User: The target is a bacterial glyoxalase with this sequence: MSSNARAIFKRAVPYADDAMNLPVADVDVAIPYYEKTFGFRVVSRQEAPHKSVILARDQIKIGLAENSGDPSQEGCYFEVDNVEAAFAEIKGKQPGGGDIEINKHGESTSRVFFVVAPDGLCYMIGQPQPG

The starting minibinder is: SEEIRRVRLKAKEVRSIMRFYAPEFVKSPAAIEFVDLVWELYLEGADREEFEELLSEYDFSEEFRKTIRELFEKLRELKERLDELLQ

Co-folded model of the target and the binder:
Amino acid sequence: MSSNARAIFKRAVPYADDAMNLPVADVDVAIPYYEKTFGFRVVSRQEAPHKSVILARDQIKIGLAENSGDPSQEGCYFEVDNVEAAFAEIKGKQPGGGDIEINKHGESTSRVFFVVAPDGLCYMIGQPQPG
Amino acid sequence: SEEIRRVRLKAKEVRSIMRFYAPEFVKSPAAIEFVDLVWELYLEGADREEFEELLSEYDFSEEFRKTIRELFEKLRELKERLDELLQ
Repeated sequence: MSSNARAIFKRAVPYADDAMNLPVADVDVAIPYYEKTFGFRVVSRQEAPHKSVILARDQIKIGLAENSGDPSQEGCYFEVDNVEAAFAEIKGKQPGGGDIEINKHGESTSRVFFVVAPDGLCYMIGQPQPG
Repeated sequence: SEEIRRVRLKAKEVRSIMRFYAPEFVKSPAAIEFVDLVWELYLEGADREEFEELLSEYDFSEEFRKTIRELFEKLRELKERLDELLQ
């Protein structure tokens, strides 16, 4: 067991209900960012109906696509098992941004932080807490 | 300007919180529909009364109502700030 065990990405929940079709301007430019920042790996590429790539990490897959969507209007939630571990991994590779925020909503509490990709996509990375 | 971008980013963060917590509370298309409509109310500069009228059309738990009211108030404040910056 690693003493600095990486967080496990458990779910990807997009705004638009399709985590396999997240809009980007240029798939080839985007891939290195996702590999370095989030630790994704490329598992497939397609050229039709538009240039796209499937990325995978742990228990999730996402798709980046040159689908003419507006990345600044889209986002995705990554649920992780350990948000502090995810924060250390991700924010240590990307300067700037905020800290982990604790959000209490009724009986529910979550701990989250945000990462905005170069294309404008907003990722919320979080760990739900028991009420 | 950079201030405008920061305010828009904060609003986007609030949207993300609403958009992803609705399925956790209600597990229904109605909650997702509602939070997307709240985003439209933000873009339009709607006031609290308009929000409450919309909310009254839905049968959500008091816990969800309390949460979404707090988030809408944050959005309303951000919209006011954005409007000042764009004047």

Where does it sit?

Expert: All structures and binding outcomes here are computed predictions, not measurements. Binder helix 1 lies across target strands bearing Y77, F114, V116 and M124, beside loop residue Y15. Helix 4 meets the target around H105 and G106.

User: Binder I17 packs against target N103 and F114, R19 engages target Y15 and D17, and E70 grazes target K104. What's the verdict on I17K+R19K+E70F?

Expert: Unfavourable, with weaker predicted binding and no reliable pose. A charge beside target F114 may be costly, but the mutations aren't separable.

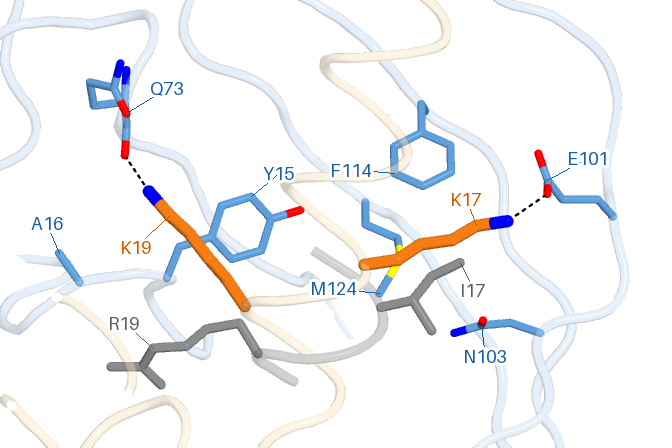
I17K+R19K near target Y15 and F114, with old side chains gray, new ones orange and target residues blue. Each close-up shows one of several predicted models, with close polar atoms joined by dashes; the text goes by what most predictions agree on, which may be fewer bonds.

User: Binder L9 touches target V116, and E63 touches target G106 and E107. Would L9P+E63L lose grip?

Expert: Yes, its modelled grip loosens. No clear pose emerges, perhaps because proline disrupts helix 1.

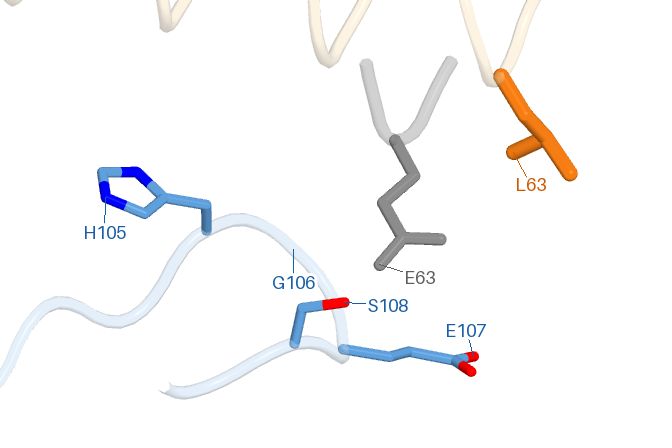
E63L, overlaid on the earlier pose, near target G106 and E107.

User: Binder I4, in helix 1, has no steady target contact. What does I4V do?

Expert: Nothing notable; predicted binding holds steady. Valine makes no lasting contact either, and the starting design remains the current lead.

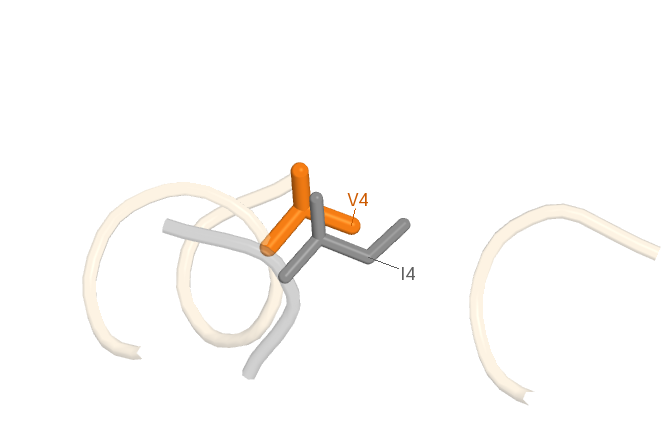
I4V, with no target residue close enough to draw.

User: Binder I17 rests on target F114, while R19 forms a salt bridge with target D17. Is I17T+R19Y a stronger binder?

Expert: No, it's predicted weaker, with uncertain placement. Losing hydrophobic surface or the charge pair could explain that.

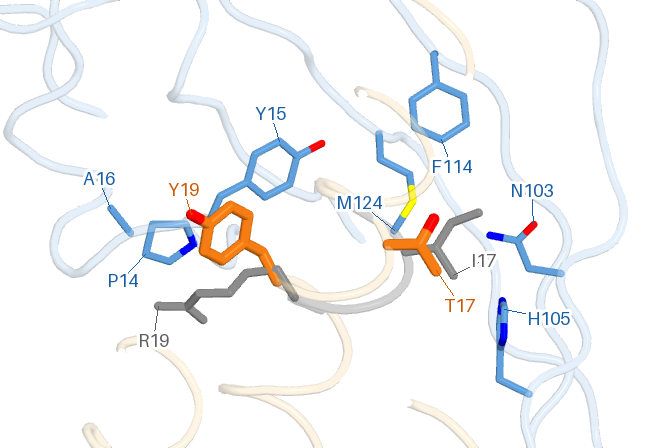
I17T+R19Y near target Y15, N103 and F114.

User: Binder R15, R19 and F20 all touch target Y15, with F20 also reaching target V13, Y77 and M124. What's the verdict on R15L+R19L+F20V?

Expert: Unfavourable: computed binding weakens, and the pose is unresolved. Valine may underfill that hydrophobic patch, and leucine cannot keep the salt bridge.

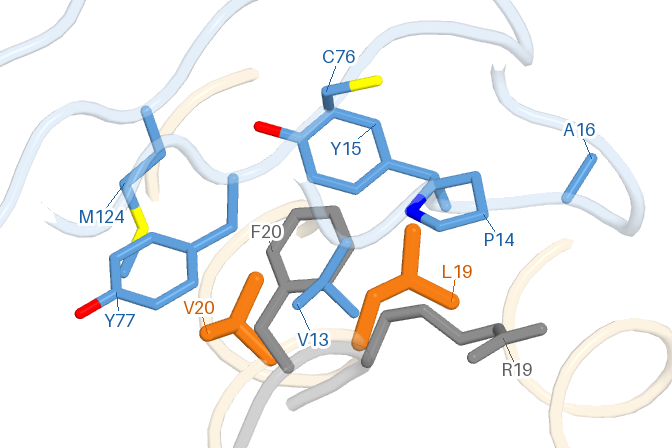
R19L+F20V near target Y15, Y77 and M124.

User: Binder K12 hydrogen-bonds to the backbone of target S72 and G120. Would K12E lose grip?

Expert: Yes, its grip is expected to loosen, with no dependable pose. Lysine can donate hydrogen bonds to backbone carbonyls, which probably repel glutamate.

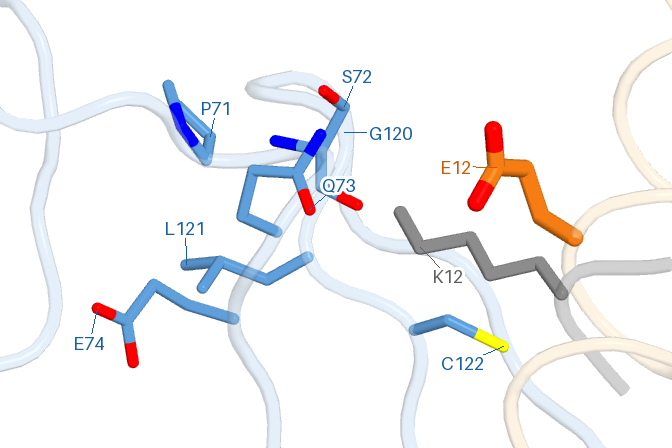
K12E near target S72, G120 and C122.

User: Binder R19 pairs with target D17, and F20 lies against target Y77 and M124. What does R19F+F20W do?

Expert: It weakens predicted binding and leaves the placement unclear. Tryptophan may be too bulky, or the arginine's polar contacts may be missed.

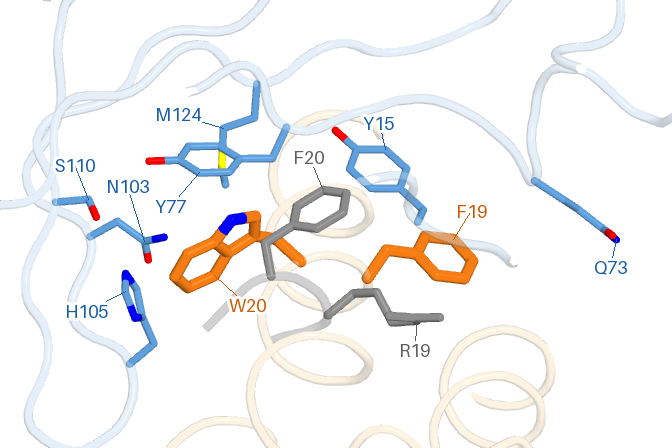
R19F+F20W near target Y15, Y77 and M124.

User: Binder Y21 leans on target H105 and hydrogen-bonds to target S110. Is Y21T stronger than the current lead?

Expert: Yes, far stronger in the prediction, so it becomes the current lead. Threonine nestles against target S110 and M124, although binder F25 leaves target H105 and binder E63 loses its hydrogen bond to target E107. The smaller side chain may let the helix seat better.

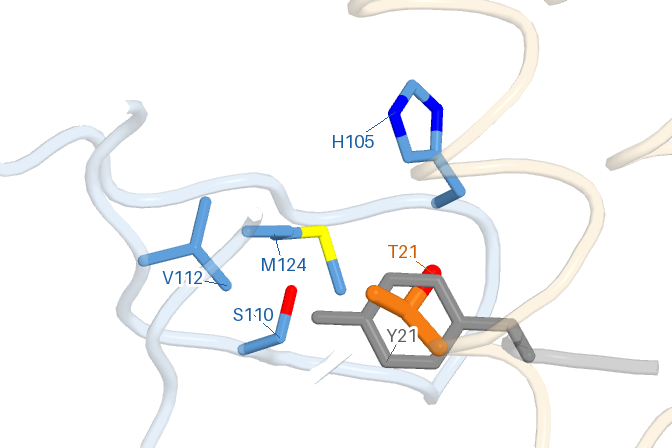
Y21T near target H105, S110 and M124.

User: Binder E13 touches target F114, S16 hydrogen-bonds to target Y15, and F20 fills the hydrophobic patch. What's the verdict on E13H+S16L+F20L?

Expert: Very unfavourable, with much weaker predicted binding and no trustworthy pose. Crowding at position 16 or losing the ring at 20 could contribute.

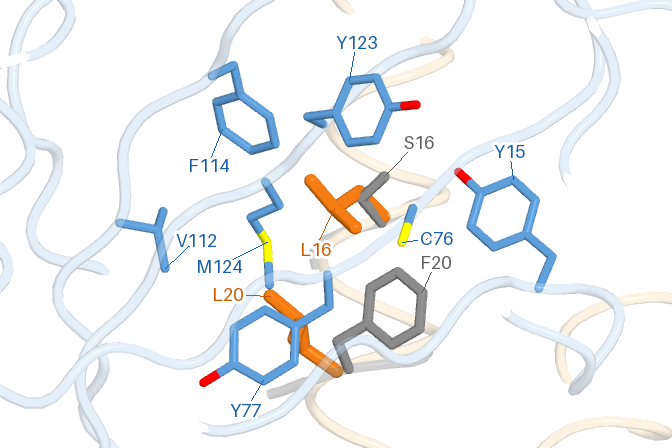
S16L+F20L, overlaid on the earlier pose, near target Y15, Y77 and M124.

User: Binder I17 contacts target F114, and P23 contacts target S108. Would I17V+P23V lose grip?

Expert: No, its modelled grip tightens greatly, and both mutations join Y21T in the current lead. The pose shifts: binder V17 keeps target F114, V23 meets target Y15, and R19 hydrogen-bonds to the target Q73 backbone, while binder S16 loses its hydrogen bond. Replacing proline may let the helix resettle, but neither mutation is tested alone.

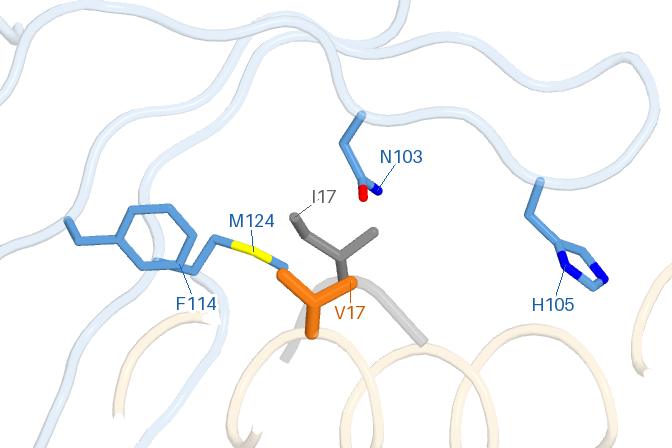
I17V near target F114 and M124.

User: Binder E13 touches target F114 near the like-charged target E101, and R15 now rests on target Q73. What does E13I+R15L do?

Expert: It weakens predicted binding. Isoleucine keeps target F114, but leucine only brushes target S72. Binder K10 loses its salt bridge to target E101, and binder E24 nears target E79, which may outweigh any relief from repulsion.

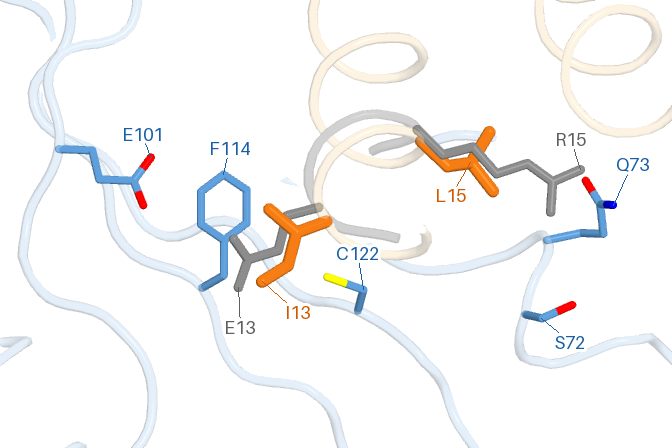
E13I+R15L near target Q73, E101 and F114.

User: Binder F20 sits among target V13, Y15, Y77 and M124, and F64 in helix 4 touches target H105. Is F20P+F64I stronger?

Expert: No, it's predicted far weaker, without a settled pose. Proline probably both empties the patch and distorts helix 1, though F64I may contribute.

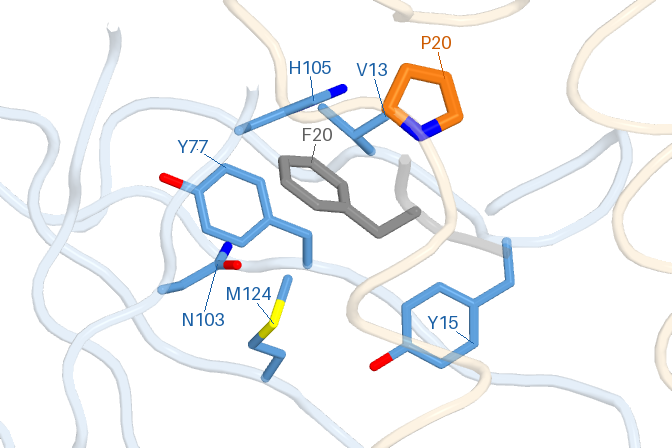
F20P near target Y15, Y77 and M124.

User: Binder T21 now touches target H105. What's the verdict on T21Y?

Expert: Very unfavourable: computed binding is much weaker. Tyrosine still touches target H105, so the contacts don't explain it, but the reversal again suggests that the smaller residue fits better.

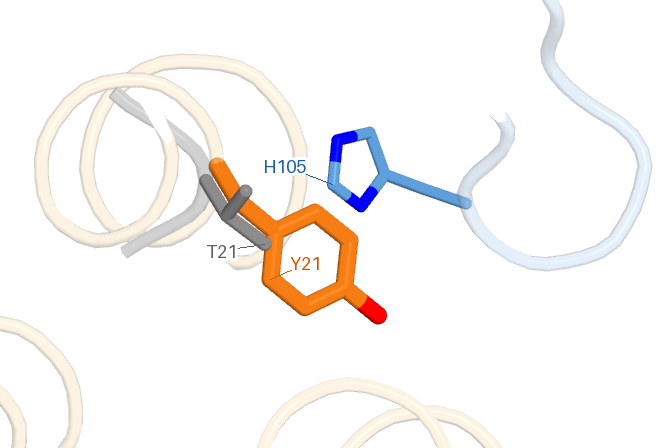
T21Y beside target H105.

User: Binder R6 has no stable contact, V17 meets target F114, and T21 meets target H105. Would R6E+V17A+T21Y lose grip?

Expert: Yes, its predicted grip loosens. Binder E6 stays unengaged, A17 only skims the target, and Y21 keeps target H105 while hydrogen-bonding to target N103. The loss is smaller than with T21Y alone, perhaps because alanine makes room for the ring.

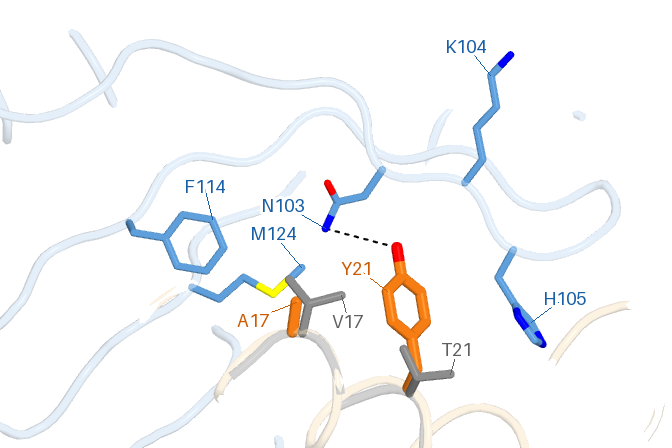
V17A+T21Y near target N103, H105 and F114.

User: Binder K12 bonds to the target backbone, E13 touches target F114, and F20 occupies the hydrophobic patch. What does K12V+E13V+F20H do?

Expert: It sharply weakens predicted binding, and no convincing pose remains. Valine cannot replace lysine's hydrogen bonds, and histidine may be too polar for the patch.

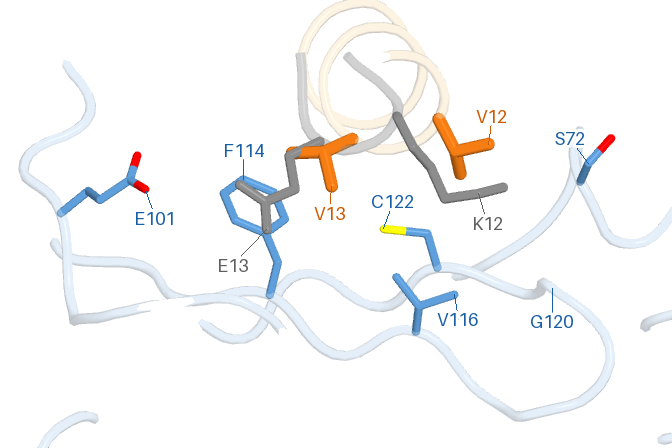
K12V+E13V near target S72, F114 and G120.

User: Binder L9 and K12 both touch target V116, and E63 touches target G106. Is L9F+K12L+E63F stronger than the current lead?

Expert: No, it's modelled as far weaker. Binder F9 keeps target V116, L12 rests against target S72, and F63 meets target H105 and G106. Lysine's backbone bonds vanish, and binder F64 and T67 lose target H105; either loss could matter.

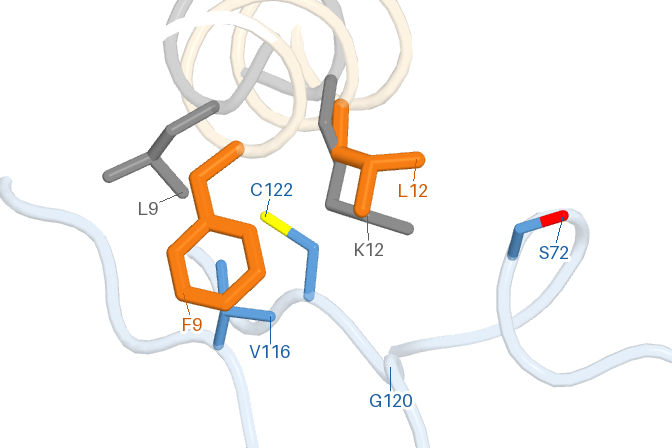
L9F+K12L near target S72, V116 and G120.

User: Binder K10 pairs with target E101, R19 contacts target Y15 and Q73, and T67 hydrogen-bonds to target H105. What's the verdict on K10R+R19A+T67S?

Expert: Favourable: predicted binding improves, making this the current lead. Binder R10 keeps the salt bridge, S67 the hydrogen bond, and A19 the contact with target Y15. Binder V17 gains target M124, and binder E13 no longer sits close to target E101. Better packing and less repulsion may help, though no single mutation can be credited.

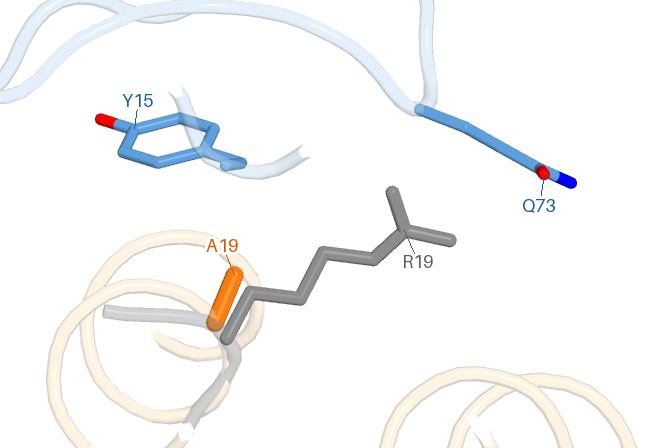
R19A near target Y15 and Q73.

User: Which design is best overall?

Expert: The one carrying K10R+I17V+R19A+Y21T+P23V+T67S, predicted to bind far better than the start, with a confidently modelled interface: SEEIRRVRLRAKEVRSVMAFTAVEFVKSPAAIEFVDLVWELYLEGADREEFEELLSEYDFSEEFRKSIRELFEKLRELKERLDELLQ

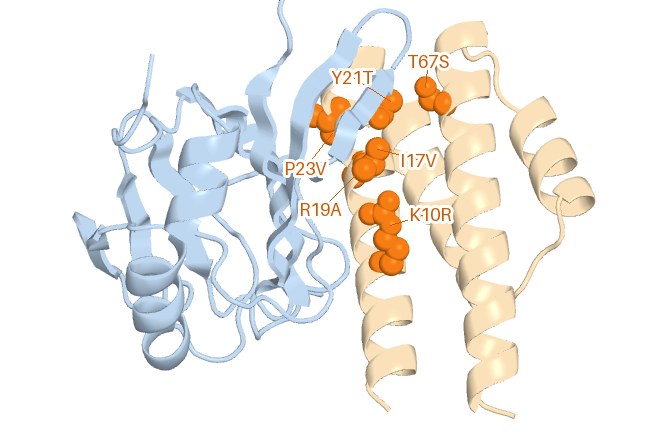
The final complex, with the target pale blue, the binder pale orange and mutated side chains as orange spheres.

User: What does this target want from a binder?

Expert: The predictions favour a helix with phenylalanine at 20 against target Y77 and M124, surrounded by compact side chains. Threonine rather than tyrosine at 21, by target H105, has the clearest support. Valine at 17 on target F114, and alanine at 19 and valine at 23 on target Y15, are supported only in combinations.

Around that core, they favour lysine at 12 for the target backbone, a positive residue at 10 for target E101, serine at 16 for target Y15, and a small hydroxyl side chain at 67 for target H105. The best design also keeps binder L9 on target V116, F64 on target H105, and E24 paired with target R11.

They disfavour glutamate at 12 and tyrosine at 21. Variants that add proline to helix 1 or replace binder F20 are also all predicted weaker, though each carries other mutations too.